The site on this HK97 gp10 family phage protein from Hymenobacter posed a mixed chemical problem: a binder had to cover hydrophobic helical surfaces, accommodate the arginines and lysine among them, and satisfy the backbone hydrogen bonds of an exposed strand edge. All structures and outcomes here were computed, and none was checked by experiment.

The target sequence was: MNLAQLLNTEINRTQQELGENIVAKGQRATGRTIAALRNESAPELARLYGPAHIGAMEEGSGPAADPKAKPGRAMVADITAWLQARGSDANPWAVATSILRRGTRLFRGEDPRFGKPTGTLRDVLAASKGRLRLALGAEVRRSIRSEVLSGFTTSTAY

The starting design, an 84-residue minibinder, was: DEREVIYDKNGNIVLEEIETLEFPSDGAETDLIKYRFADGTYLEQIIRKGALNPNGELIFLELRIKRFKTEEEMEKDIEERKKR

Co-folded model of the target and the binder:
């Protein structure tokens, strides 16, 4: 039974589908989010990693807990890049401040493009769960056939 | 809730799904499927979503498959995961 390849195949497929879903839902601005996706696999384990803000693509970002919080340079840089990629001349500091005070439009349920959650992440993860279950079954069936063809390593009841 | 059963070419059960569990573990949503092989060994299929790793990246999906010689070993692993 080749569980390592099964896990590696699935986690790579899931990463590809997440990137495709981000594009399909119009949530790509710079491509940095997709470029930051990575995965690892080992004989019994696979993991898909990415920046935490992908959760915000699904649910939006809520307002800051501190009503006096100010936007950090990293936040403003990300928003600047996002605005430039979309051709917007909005002030990135004003956008960042609005998000800290009120949350994103998606969080507030006011994004005209999406309901909440958007399904960007959850649809991909649900598909991965279904595929992994089927792939396990297929690998078990393949292992049984291999043992029969290669001789006596299991029950010989034919 | 249809549990999967895998048969060989002679119609004998080779692998069967016993139970599906859902629980939080170490801050992440965990789905766990128990399987039993005809030889008396066991397998867990584990899917975890939304865990945060120590370097600040999000683990969106963790897939794990573990085999066990006995049911008791599998149940101990599950109880340990529930405590996280």

The binder's fifth strand paired with the target's strand edge, while its sheet lay against the target's helices. Each variant carried one mutation and was compared with the parent, the best design up to that point.

Consider L63→M, in the pairing strand, where leucine touched target L7's neighbours E10 and I11, reached target L132 and made a backbone hydrogen bond to target A46. The mutation improved predicted binding and was carried forward. Methionine kept those contacts and added L7 itself, although binder L61 lost touch with I11. The longer, flexible chain probably fitted better between the helices.

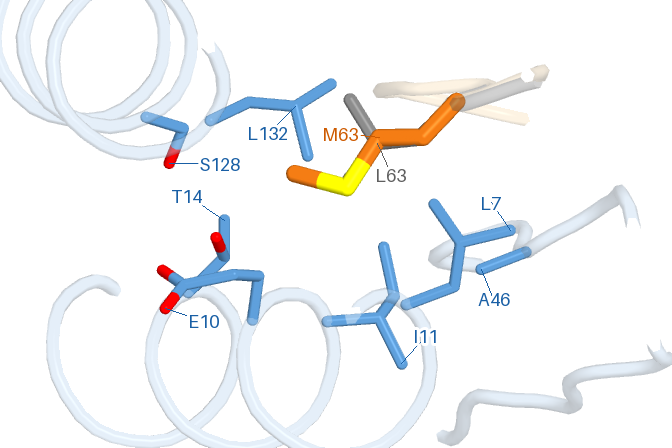
L63→M near target L7, E10, I11 and L132, with the old side chain gray, the new one orange and target residues blue. These views use one predicted model apiece and draw its polar contacts as dashes; the discussion ignores those that don't recur across predictions.

D1→H changed the binder's N-terminal residue, which had no persistent target contact. Upon mutation, the complex was predicted to form about as readily, and the parent stayed. Histidine lay against target R133, but a contact from a presumably mobile terminus seemed worth little.

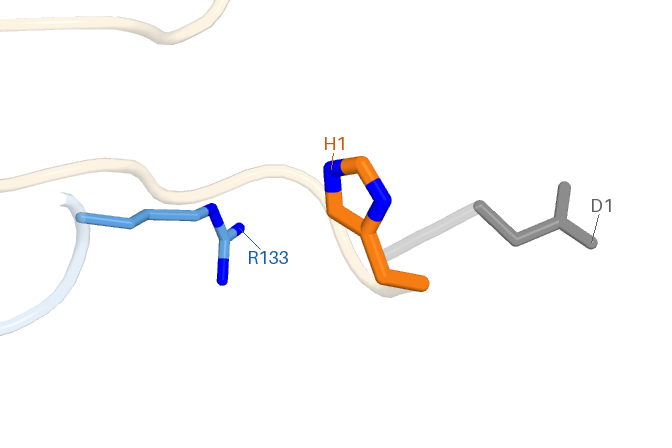
D1→H beside target R133, with the old binder superimposed on the new pose.

L15→F altered a second-strand leucine that only grazed target V140. Set against the parent, this variant was superior in predicted binding and became the new parent. The ring rested on target L136 and V140, and binder F37 also gained contact with V140. Phenylalanine probably covered a hydrophobic patch that leucine had left underfilled.

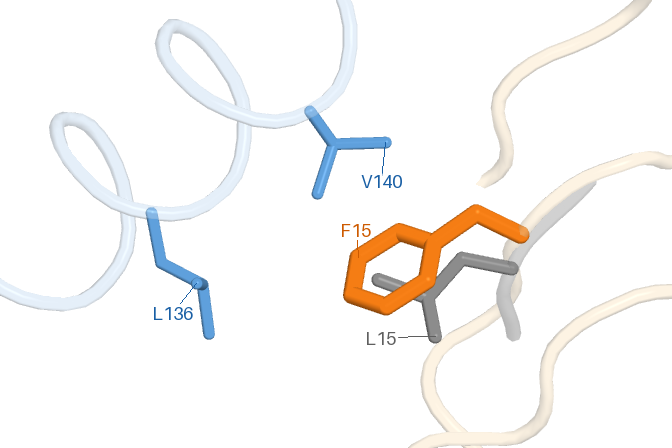
L15→F with target L136 and V140.

M63→Y replaced the methionine lying against target L7, E10, I11 and L132. The target was expected to be bound less well, so methionine stayed. Tyrosine retained the contacts, packed against target A46 and hydrogen-bonded to target S128. Those additions may have been outweighed by the cost of fitting a rigid, bulky ring into a space better suited to a pliable chain.

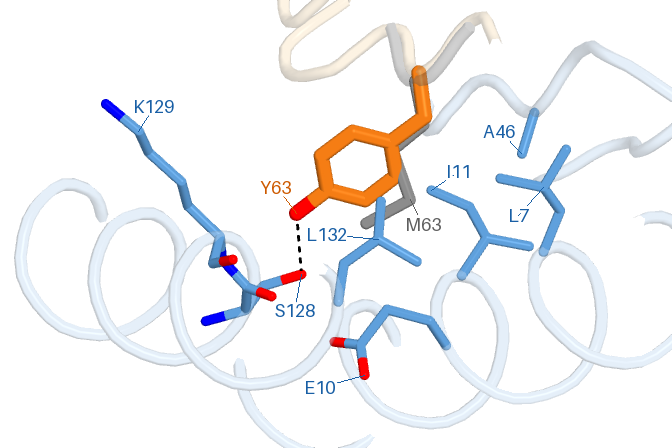
M63→Y among target L7, E10, I11, A46, S128 and L132.

V5→L lengthened a first-strand residue with no lasting hold on the target. This binder was predicted to bind more weakly and was set aside. Leucine just brushed target R141, and the salt bridge from binder E22 to target K129 disappeared. Giving up a β-branched residue may have unsettled the strand, though the contacts offered no firm explanation.

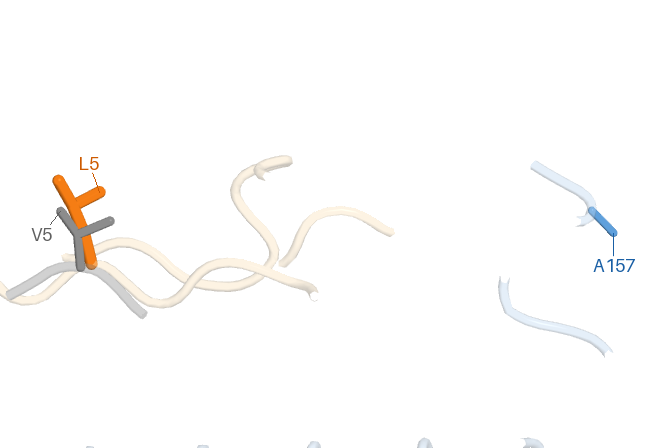
V5→L with target A157.

I65→T fell in the pairing strand, where isoleucine packed against target L3 and L7 and made a backbone hydrogen bond to target E44. The variant showed greatly reduced predicted binding and was dropped. Threonine preserved the hydrogen bond and the L7 contact but lost L3, and the binder's E22 bridge was again absent. A shorter, polar side chain was probably a poor cover for these leucines.

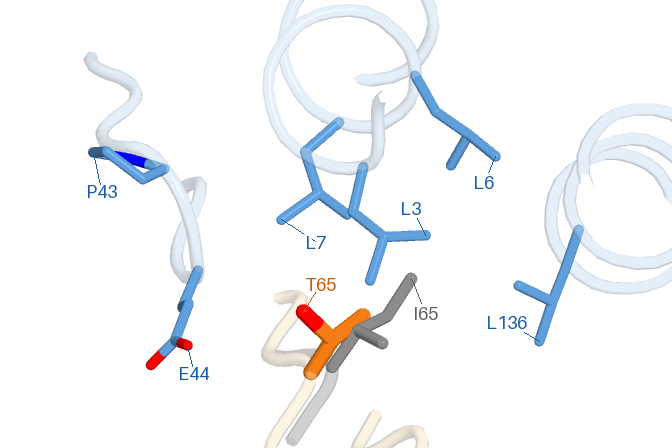
I65→T near target L3, L6, L7, E44 and L136.

Consider next R67→W, farther along that strand, where arginine lay against target M1. It worsened predicted binding sharply, and arginine was retained. Tryptophan touched target L3 in place of M1. The broad indole may have sat awkwardly at the target's N-terminus, but that exchange alone hardly explained so large a loss.

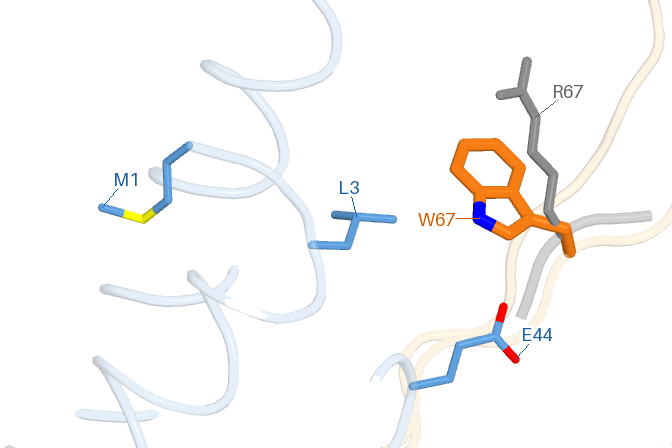
R67→W with target M1, L3 and E44.

D8→G removed a first-strand side chain that made no regular target contact. The modelled complex formed about as readily, leaving the parent in place. Glycine made no contact either, consistent with a position outside the interface.

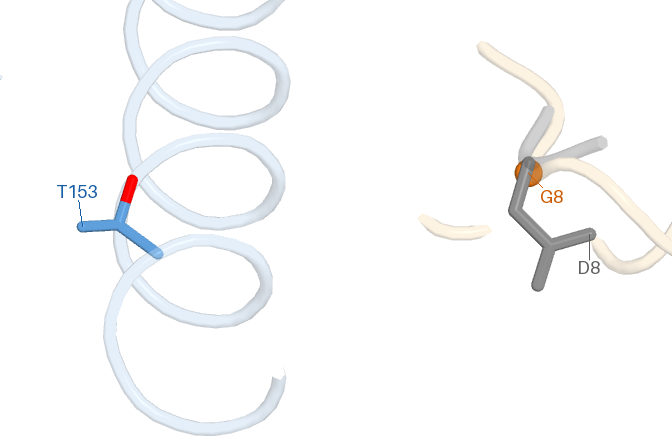
D8→G with target T153.

I6→F enlarged a first-strand residue seated on target G137, V140 and R141. Compared with the parent, its predicted binding was inferior, and it was not kept. Phenylalanine touched the same residues, while the bridge from binder E22 to target K129 was lost. A glycine lets a neighbour approach a helix closely, and the larger ring may have spoiled that fit.

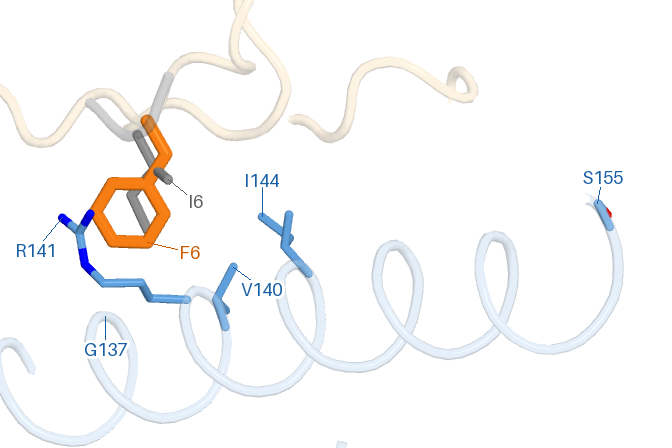
I6→F against target G137, V140, R141 and I144.

I6→T put a smaller, polar residue in that same seat on target G137, V140 and R141. The target was predicted to be bound less well than by the parent, so isoleucine remained. Threonine reached only R141. Together, the two substitutions suggested a need for a hydrophobic side chain of about isoleucine's size.

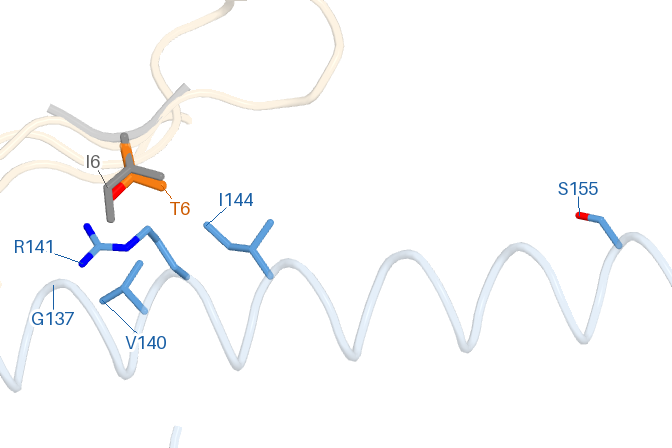
I6→T against target G137, V140, R141 and I144.

E17→D shortened the second-strand acid that formed a salt bridge with target R133. This binder was expected to bind about as strongly as before, and glutamate stayed. Aspartate maintained the bridge, and binder E4 picked up a contact with target G137. The arginine was presumably flexible enough to meet either carboxylate.

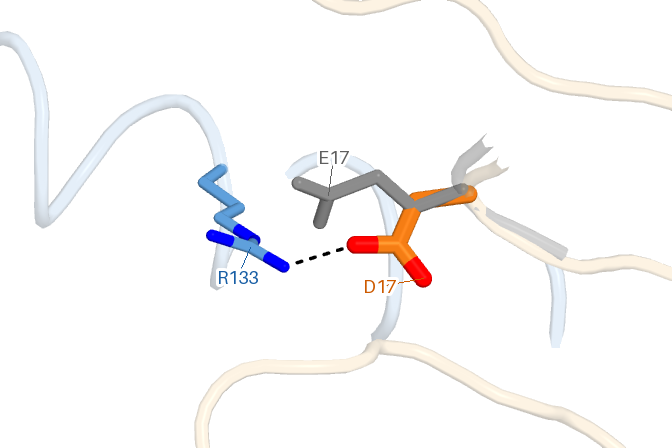
E17→D opposite target R133.

F60→L changed a pairing-strand residue that touched target Y49, G50, I54 and L121 and shared a backbone hydrogen bond with target L48. The variant showed essentially unchanged predicted binding and was not adopted. Leucine kept the hydrogen bond and traded packing on L121 for packing on L48, suggesting that aromaticity was dispensable here.

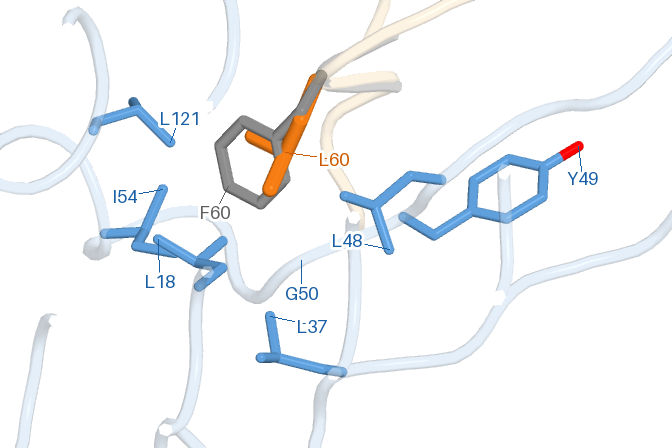
F60→L among target L48, Y49, G50, I54 and L121.

Consider N53→I, in the fourth strand, where asparagine lightly touched target Y49. It left predicted binding much the same, and the parent stood. Isoleucine found no stable contact, and binder F37 lost target V140. The added hydrophobic surface apparently had nothing to bury itself against.

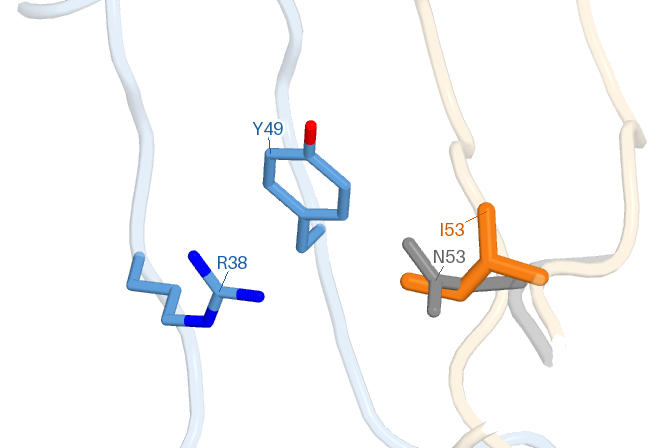
N53→I near target R38 and Y49.

I59→Y placed a ring where the pairing strand lay against target R47 and Y49. Upon this change, the complex was computed to form about as readily, so isoleucine was retained. Tyrosine met the same two residues, and this face of the sheet seemed to accept bulk without rewarding it.

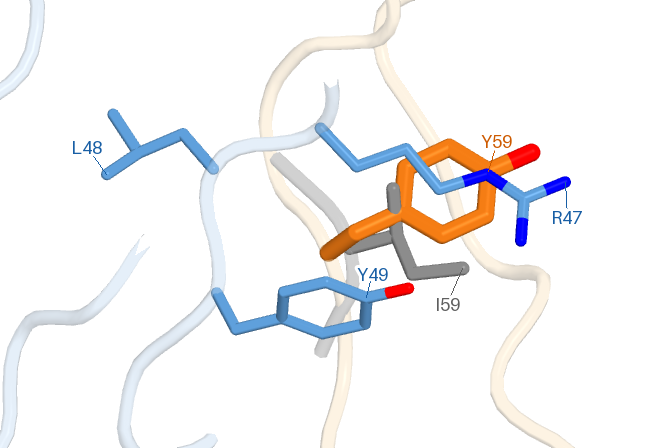
I59→Y beside target R47, L48 and Y49.

K49→N replaced a fourth-strand lysine resting on target L125. Set against the parent, the variant was indistinguishable in predicted binding and was not taken forward. Asparagine still touched L125, so neither lysine's charge nor its length appeared necessary.

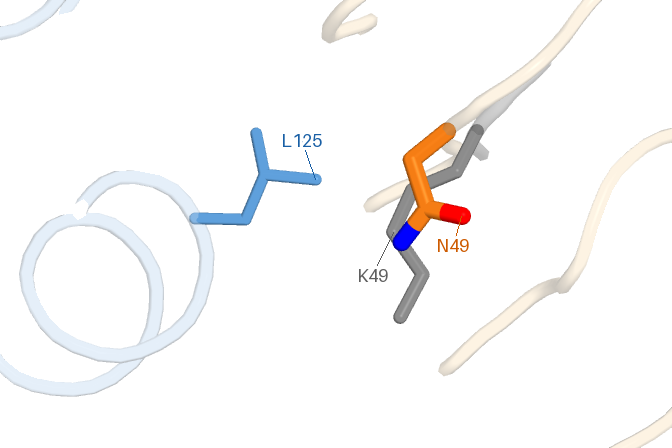
K49→N with target L125.

Q45→M swapped out a fourth-strand glutamine that packed against target L132. The target was expected to be bound about as well as before, and the parent was kept. Methionine reached target L132, R133 and L136, and binder F60 gained target L18 and L37. However, binder E2 lost its backbone hydrogen bond to target R133, and binder E22 its bridge to target K129. The gains and losses may have cancelled.

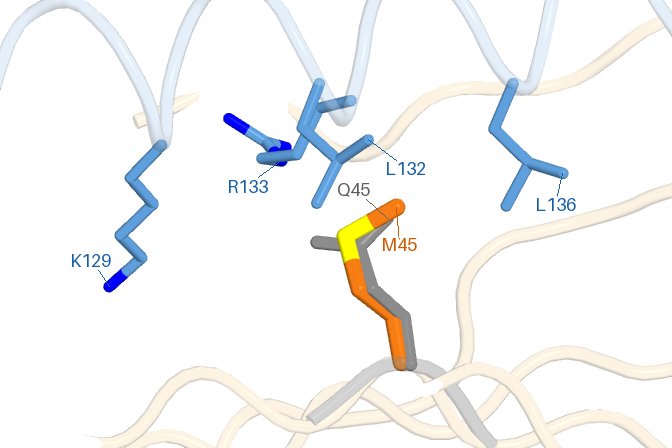
Q45→M near target K129, L132, R133 and L136.

The best design overall carried L63→M and L15→F. Its predicted binding was far better than the starting design's, and its interface was modelled with confidence.

Its sequence was: DEREVIYDKNGNIVFEEIETLEFPSDGAETDLIKYRFADGTYLEQIIRKGALNPNGELIFLEMRIKRFKTEEEMEKDIEERKKR

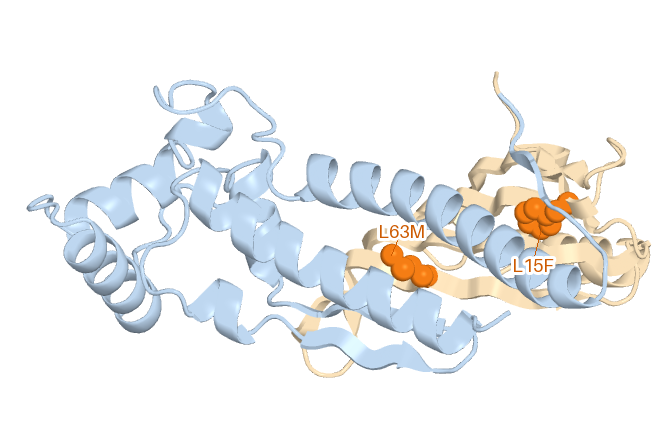
The final complex, with the target pale blue, the binder pale orange and the side chains that differ from the start as orange spheres.

The predictions favored a binder that paired its fifth strand with target E44, A46, L48 and G50 and fitted hydrophobic side chains closely to the helices. That meant flexible methionine at binder position 63 for target L7, I11 and L132, phenylalanine at 15 for target L136 and V140, isoleucine at 65 for target L3 and L7, and isoleucine at 6 over target G137. Arginine at 67 and valine at 5 were best left alone. Binder acids met the target's basic residues throughout, with either length serving at 17, while positions 45, 49, 59 and 60 tolerated the substitutions tried. The changes to avoid were polar threonine at 6 or 65 and bulky rings at 6, 63 or 67, where even added contacts did not guarantee better predicted binding.